Interviewer: The target is a FeoA domain protein from Clostridia: MKNIMKLSEVPVNYTAKIINNHLKGLPKQRLLDLGIIKGSKIYVLRKSAWGDPTAYFVKGTCIALRVEEANNIEVELWD

The starting antibody Fv, numbered sequentially along each chain, is: VH: EVQLVESGGGLVQPGGSLRLSCAASGFTLRSYIMHWVRQAPGKGLEWVASILAKVNIISYADSVKGRFTISADTSKNTAYLQMNSLRAEDTAVYYCARQDLRPGDGDDEPYYWGQGTLVTVSS VL: DIQMTQSPSSLSASVGDRVTITCRASQSIFSELAWYQQKPGKAPKLLIYSDTILQSGVPSRFSGSRSGTDFTLTISSLQPEDFATYYCQQFDILSFRWTFGQGTKVEIK

Modelled complex:
């Protein structure tokens, strides 16, 4: 049984699979509009120079999520 | 130790094709960002394309999009640049370069460059 | 859209001079800037990466600094081996692109 963790806890250079998205409002709609849903694979590219936000590669595009946003996304390590 | 060796350059007529190779040793190419950069005679450096083979992230400069294809064969630890529909302005020395995804991890150079291979597009 | 403006395009200086080269880039929280030295017929040599970090083996007379969107390479006391062309290079993680400045040729006065 794989452990469920927050996306914000996934280290750089790892891929995770989205299990649940607990975001509300516009941040949630942004991810849905990009097709980022349960089962999507999301790769952690890099943290900014300040450690937040973090850049991710998902659904063919790079996006930035702040720690507050990534804390609301449950994942399991995939790779 | 770490080496990047470009090959495949040469003389080609306009409209022709060439495939450049960047053979890597001393590291696993799959886990690094690989870049192609070119420099026309007497001109500055121009980025061409990038690939991160591990997750298949690929990007191209606008000047080459649709004509050039970057790829990697991780079993051969080699990156490629397929160049089609070549033009005189593609004449340049082509360098491959490696970029570390995890800067600050100690002994690796964050950017490592090969010595280049010359492509001449001329009638 | 990342835009890079490097200045000056050339300069003349004497051994011992303080030389300053600037790059202005579009602001990005995921951009990193590097500086290279290139001599004719040679591959570029990395001097500075991550805006300000000196590459191992590069003399301490080279330094990089950042103020907002302005990045500066400084050579505190120019040496004969420093006559070369210098390039800034930005990596933007979100667009997954490198962009080079147009270069600065440093010539003997």
């Amino acid at each position: 049984m794989k452990n469920i963790m927050k996306l914000s806890e996934v280290p750089v250079n790892y891929t995770a699979k989205i299990i649940n998205n607990h975001l509300k409002g516009l941040p949630k709609q942004r991810l849905l509009d990009l097709g980022i849903i349960k089962g999507s694979k999301i790769y952690v590219l890099r943290k900014s120079a300040w450690g937040d936000p973090t850049a991710y590669f998902v659904k063919g595009t790079c996006i930035a999520l702040r720690v507050e946003e990534a804390n609301n996304i449950e994942v399991e390590l995939w790779d | 130790e770490v080496q990047l060796v470009e090959s495949g350059g040469g003389l080609v007529q306009p409209g022709g094709s060439l495939r450049l190779s960047c053979a890597a040793s001393g590291f696993t190419l799959r886990s690094y960002i690989m870049h192609w950069v070119r420099q026309a005679p007497g001109k500055g450096l121009e980025w061409v394309a990038s690939i991160l083979a591990k997750v298949n992230i690929i990007s191209y400069a606008d000047s080459v999009k649709g004509r050039f294809t970057i790829s990697a064969d991780t079993s051969k630890n080699t990156a490629y640049l397929q160049m089609n529909s070549l033009r005189a302005e593609d004449t340049a020395v082509y360098y491959c370069a490696r970029q570390d995804l995890r800067p600050g991890d100690g002994d690796d150079e964050p950017y490592y460059w090969g010595q280049g291979t010359l492509v001449t597009v001329s009638s | 859209d990342i835009q890079m403006t490097q200045s000056p395009s050339s300069l003349s200086a004497s051994v011992g001079d303080r030389v300053t080269i600037t790059c202005r880039a579009s602001q990005s929280i995921f951009s990193e800037l590097a500086w290279y030295q290139q001599k004719p017929g040679k591959a570029p040599k990395l001097l500075i990466y991550s805006d300000t970090i000196l590459q191992s083996g590069v003399p301490s007379r080279f330094s990089g600094s950042r103020s907002g969107t302005d990045f500066t390479l400084t050579i505190s006391s120019l040496q004969p081996e420093d006559f070369a062309t210098y390039y800034c290079q930005q990596f933007d993680i979100l667009s997954f692109r490198w962009t080079f400045g147009q270069g600065t040729k440093v010539e003997i006065k």

Designer: All structures and binding changes here are computational predictions, not observations.

Interviewer: What does light-chain I93L+L94S do? I93 rests on target L45 and A55, and L94 on target C62 and I63.

Designer: It gives a predicted loss. No reliable pose emerges, but serine may cover that hydrophobic strand poorly.

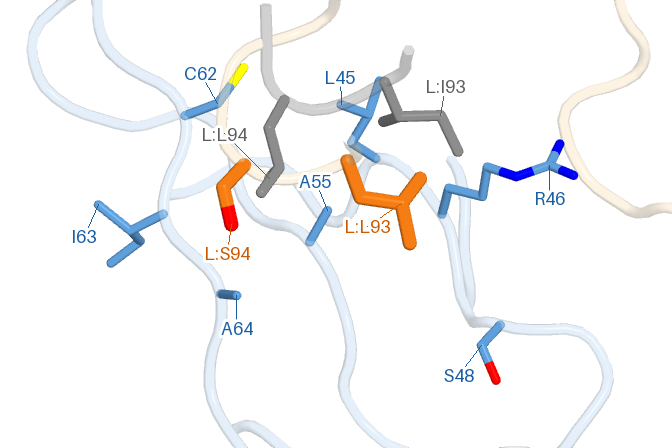
Light-chain I93L+L94S near target L45, A55, C62 and I63, with old side chains gray, new ones orange and target residues blue. The close-ups each come from a single predicted structure, whose polar contacts are dashed; only those that persist from model to model count as bonds in the text.

Interviewer: And heavy-chain I57F+P103W? I57 contacts target F57, while P103 grazes target R46.

Designer: Predicted affinity is essentially unchanged, so the parent sequence stays. Phenylalanine reaches target L45, F57 and C62, and tryptophan lies against target R46, but the added contact brings no net benefit.

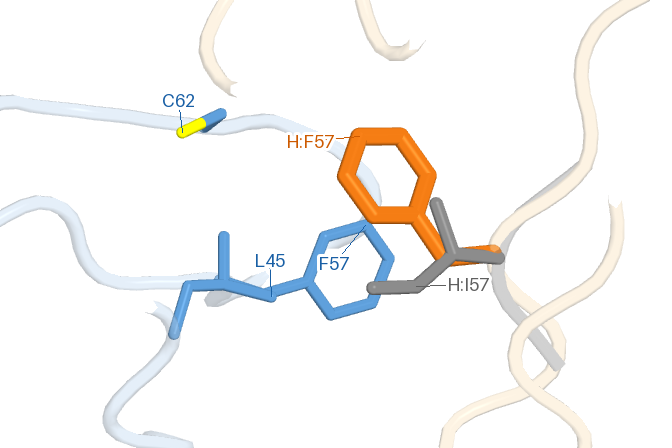
Heavy-chain I57F with target L45, F57 and C62.

Interviewer: What about heavy-chain S31D+P110E, where neither original residue steadily touches the target?

Designer: A large predicted gain makes this the parent sequence. D31 only brushes target N13, and E110 has no stable contact. However, heavy-chain K54 and L101 now pack against target N13, and the heavy-chain D100 backbone hydrogen-bonds to target R46, while some light-chain packing is lost. The loops may settle differently, though neither substitution can be credited alone.

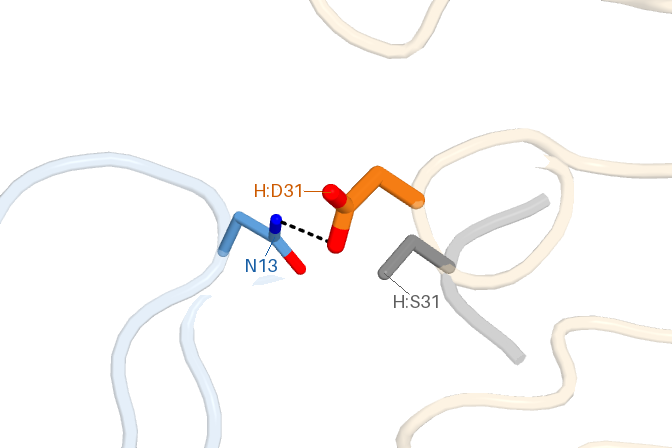
Heavy-chain S31D with target N13.

Interviewer: Heavy-chain I57 sits against target F57. How does I57L fare?

Designer: The modelled interface improves, and the substitution is kept. Leucine spans target L45, F57 and C62, and heavy-chain V55 also reaches target F57. Phenylalanine touches the same patch, so leucine's advantage is probably its shape.

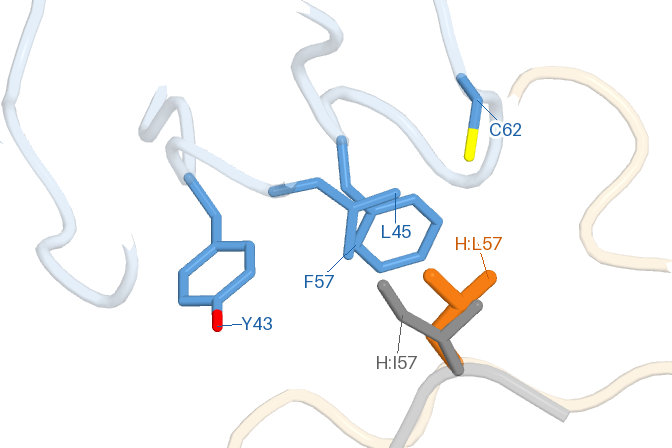
Heavy-chain I57L with target Y43, L45, F57 and C62.

Interviewer: What of heavy-chain L57V + light-chain F30Y? L57 covers that patch, and F30 meets target K47, S48, P53, T54, A55 and A64.

Designer: The calculation strongly disfavors it and finds no dependable pose. Valine may be too short, or tyrosine's hydroxyl hard to accommodate.

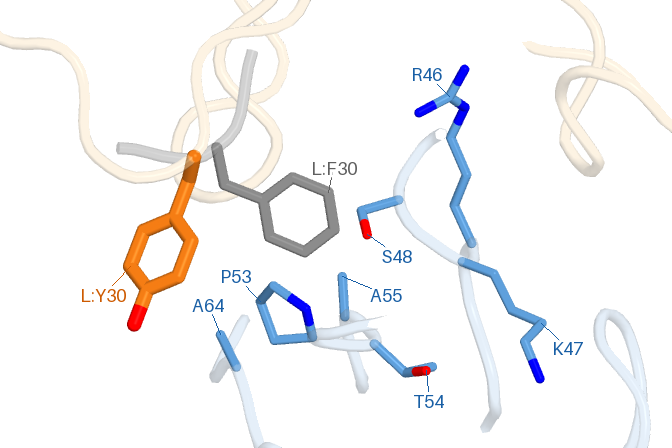
Light-chain F30Y with target K47, S48, P53, T54, A55 and A64.

Interviewer: And heavy-chain L57Y + light-chain L94Y? The first leucine touches target L45, F57 and C62, the second target C62, I63 and A64.

Designer: Predicted affinity decreases sharply. Heavy-chain Y57 misses target L45, light-chain Y94 retains only target A64, and the binder shifts, suggesting too much bulk.

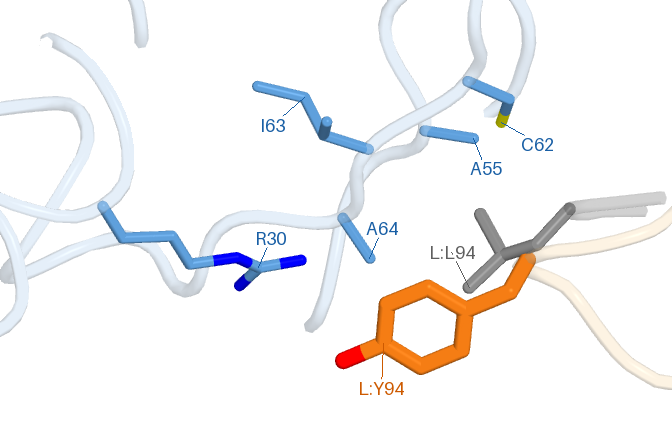
Light-chain L94Y with target C62, I63 and A64.

Interviewer: Heavy-chain D100 hydrogen-bonds through its backbone to target R46, which heavy-chain P103 also contacts. What happens with D100S+P103M?

Designer: This design is favored by the calculation and becomes the parent sequence. S100 keeps the backbone bond, M103 packs against target N13, and heavy-chain R102 moves from target V12 to R46 despite their shared positive charge. The rearranged CDR-H3 may fit better overall.

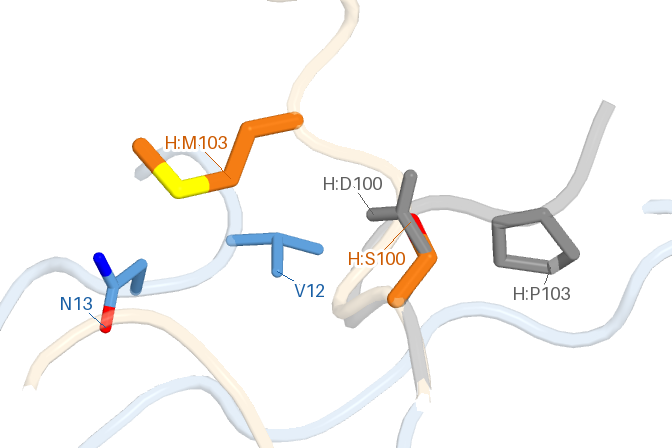
Heavy-chain D100S+P103M near target V12 and N13, with the old binder overlaid on the new pose.

Interviewer: Light-chain L94 lies along target C62, I63 and A64. What does L94S do alone?

Designer: It causes a large predicted loss. Serine merely skims target C62, which suggests this strand needs nonpolar cover.

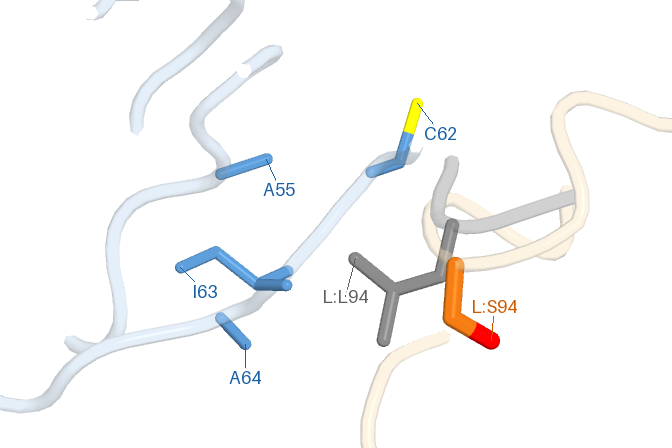
Light-chain L94S with target A55, C62, I63 and A64.

Interviewer: How about heavy-chain R102W + light-chain S50V? R102 leans on target R46, and S50 has no lasting contact.

Designer: The pair is heavily disfavored by the calculation. Removing a like-charge pairing might seem helpful, but without a trustworthy pose the loss is unexplained.

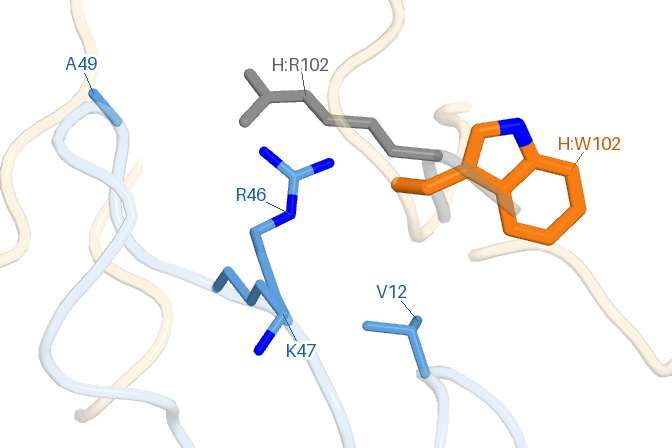
Heavy-chain R102W with target V12, R46, K47 and A49.

Interviewer: And heavy-chain Y32A+K54I? Y32 makes no steady contact, while K54 lies against target N13 and hydrogen-bonds to its backbone.

Designer: The modelled interface deteriorates markedly. Isoleucine meets target Y43 instead, and its side chain cannot donate a hydrogen bond. That may be the cost, though Y32 could also support the loops.

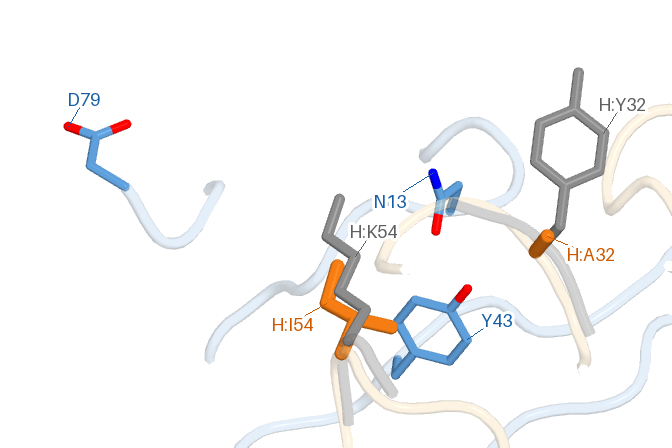
Heavy-chain Y32A+K54I with target N13, Y43 and D79.

Interviewer: What about heavy-chain K54S+E110A? K54 holds target N13, and in the current parent sequence E110 forms a salt bridge with target R46.

Designer: There is a steep decrease in predicted affinity. Neither replacement keeps a steady contact, so both missing polar interactions may contribute.

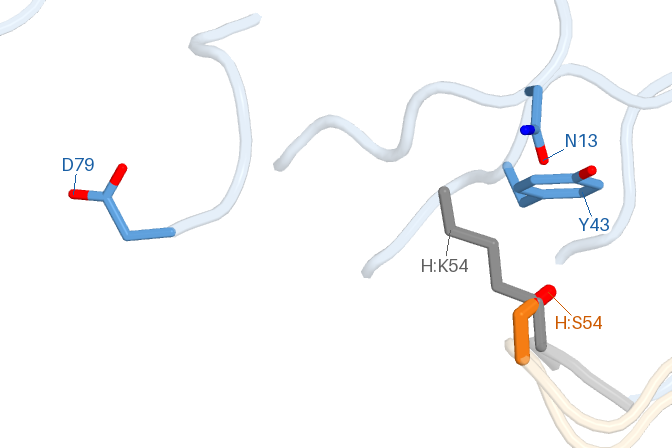
Heavy-chain K54S with target N13, Y43 and D79.

Interviewer: Heavy-chain L101 also rests on target N13. What follows from L101F?

Designer: A large predicted loss. Phenylalanine keeps target N13 and adds L45, but heavy-chain D31 loses the hydrogen bond it now makes to target N13, and heavy-chain R102 leaves target R46. The ring seems to displace its neighbors.

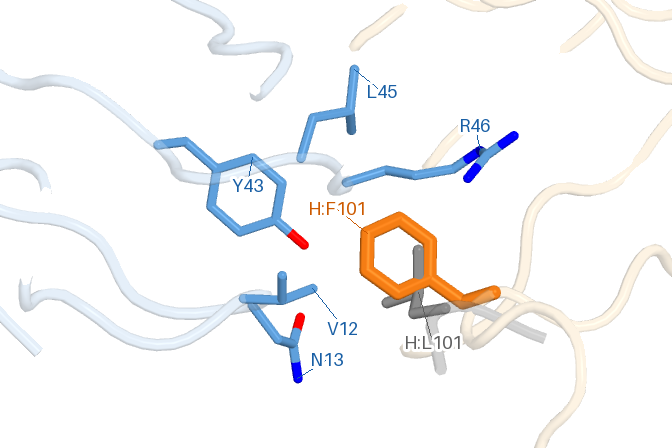
Heavy-chain L101F with target V12, N13, Y43, L45 and R46.

Interviewer: And light-chain F30L? F30 currently touches target S48, P53, T54, A55 and A64.

Designer: Predicted affinity holds about level, and the parent sequence keeps F30. Leucine retains target S48, P53 and A55, while light-chain E32 gains packing against target R46. An aromatic ring appears dispensable here.

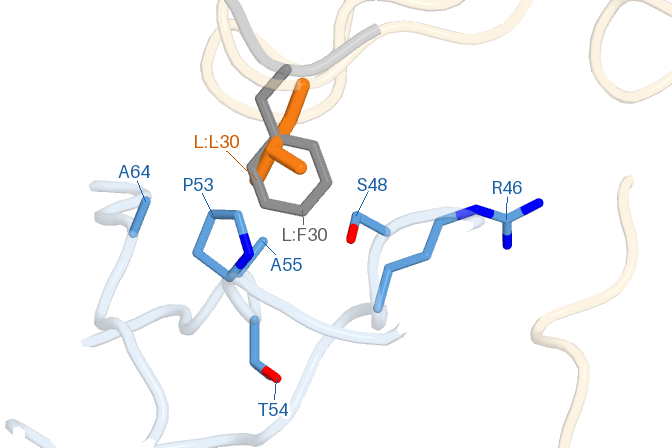
Light-chain F30L with target S48, P53, T54, A55 and A64.

Interviewer: Heavy-chain L52 and L101 contact target Y43 and N13, respectively. How does L52R+L101M do?

Designer: The modelled interface deteriorates badly. Arginine hydrogen-bonds to target N13 and Y43, and methionine meets target V12, but the binder moves and light-chain F30 loses target S48, T54 and A55. The new bonds apparently cannot repay that packing.

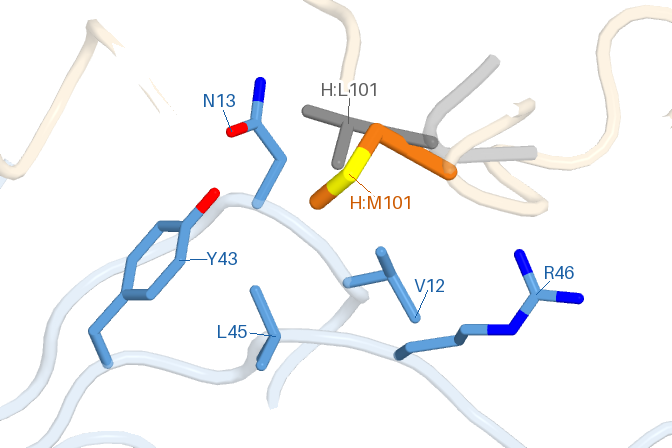
Heavy-chain L101M with target V12, N13, Y43, L45 and R46.

Interviewer: What of heavy-chain L52G+S100N? L52 sits on target Y43, and the S100 backbone bonds to target R46.

Designer: The predicted loss is large, and the pose is uncertain. Glycine removes the side chain covering target Y43 and may loosen CDR-H2, though asparagine could contribute too.

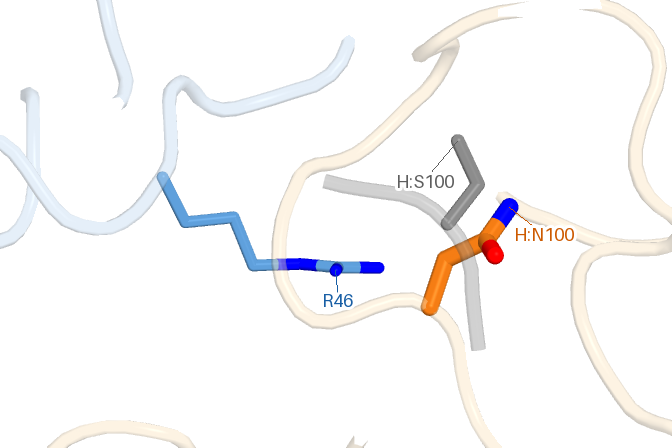
Heavy-chain S100N with target R46.

Interviewer: And heavy-chain K54N+L57F? K54 bonds to target N13, and L57 covers target L45, F57 and C62.

Designer: The calculation strongly disfavors this design. Phenylalanine keeps those partners and asparagine hydrogen-bonds to target N13 and Y43, yet heavy-chain L52 and L101 lose target Y43 and N13, respectively. Disturbed packing nearby may be responsible.

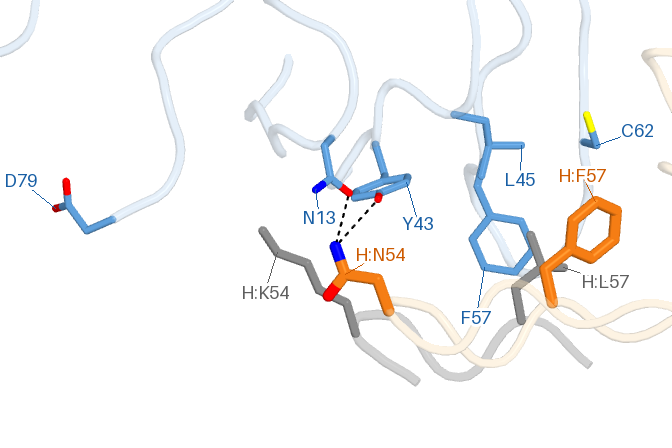
Heavy-chain K54N+L57F with target N13, Y43, L45, F57 and C62.

Interviewer: How about heavy-chain L101D + light-chain L94F? L101 touches target N13, and L94 target C62, I63 and A64.

Designer: Predicted affinity decreases greatly. Aspartate hydrogen-bonds to target N13, but heavy-chain D31 stops doing so, and neither light-chain F94 nor heavy-chain L57 reaches target C62. Trading hydrogen bonds while uncovering a nonpolar residue is plausibly a poor exchange.

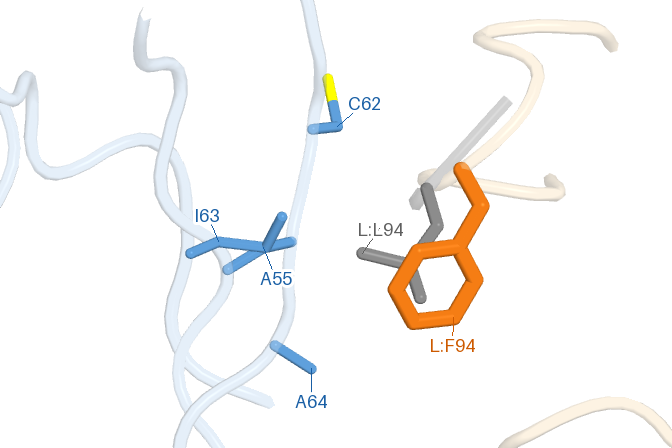
Light-chain L94F with target A55, C62, I63 and A64.

Interviewer: What does heavy-chain D31P+S100A do? D31 hydrogen-bonds to target N13, and the S100 backbone to target R46.

Designer: It brings a large predicted loss. Alanine preserves the backbone bond, but proline only grazes target N13, and heavy-chain K54 and L101 lose their packing there. Disruption at that site is the likely cause, though the substitutions are not separated.

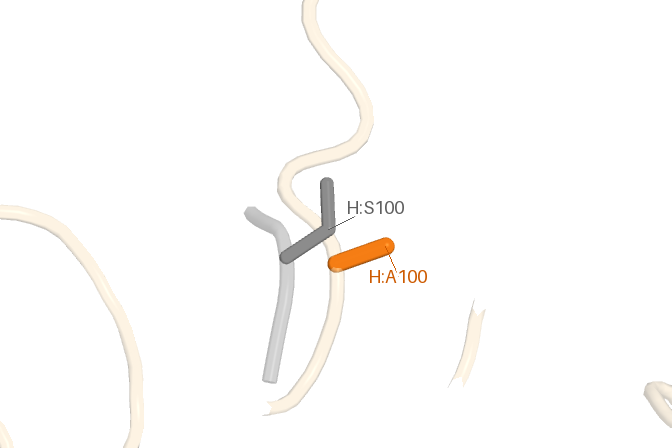
Heavy-chain S100A, with no target residue near enough to draw.

Interviewer: Which design is best overall?

Designer: Heavy-chain S31D+I57L+D100S+P103M+P110E, with the light chain unchanged. It has a confidently modelled interface and a large predicted gain over the start: VH: EVQLVESGGGLVQPGGSLRLSCAASGFTLRDYIMHWVRQAPGKGLEWVASILAKVNLISYADSVKGRFTISADTSKNTAYLQMNSLRAEDTAVYYCARQSLRMGDGDDEEYYWGQGTLVTVSS VL: DIQMTQSPSSLSASVGDRVTITCRASQSIFSELAWYQQKPGKAPKLLIYSDTILQSGVPSRFSGSRSGTDFTLTISSLQPEDFATYYCQQFDILSFRWTFGQGTKVEIK

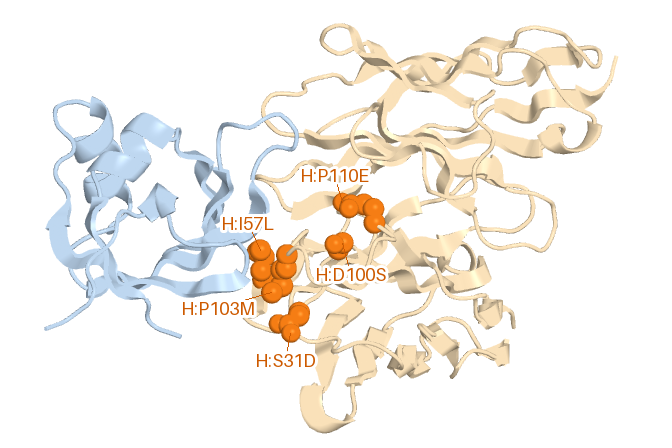
The final complex, with the target pale blue, the binder pale orange and substituted side chains as orange spheres.

Interviewer: What does this target want from a binder?

Designer: The predictions favor moderately sized nonpolar side chains over its strands: heavy-chain L52 and V55 on target Y43, heavy-chain L57 on target L45, F57 and C62, and light-chain L94 on target C62, I63 and A64. Light-chain position 30 accepts phenylalanine or leucine beside target P53 and A55.

They also favor surrounding two polar residues. Target N13 takes hydrogen bonds from heavy-chain D31 and K54, with packing from heavy-chain L101 and M103. Target R46 takes salt bridges from heavy-chain E110 and light-chain E32, plus a bond from the heavy-chain S100 backbone.

The clearest things to avoid are serine at light-chain 94 and phenylalanine at heavy-chain 101. Paired substitutions also argue, less directly, against replacing heavy-chain L52 or K54, or putting aromatic rings at light-chain 94. In these predictions, extra contacts seldom help when they dislodge existing ones.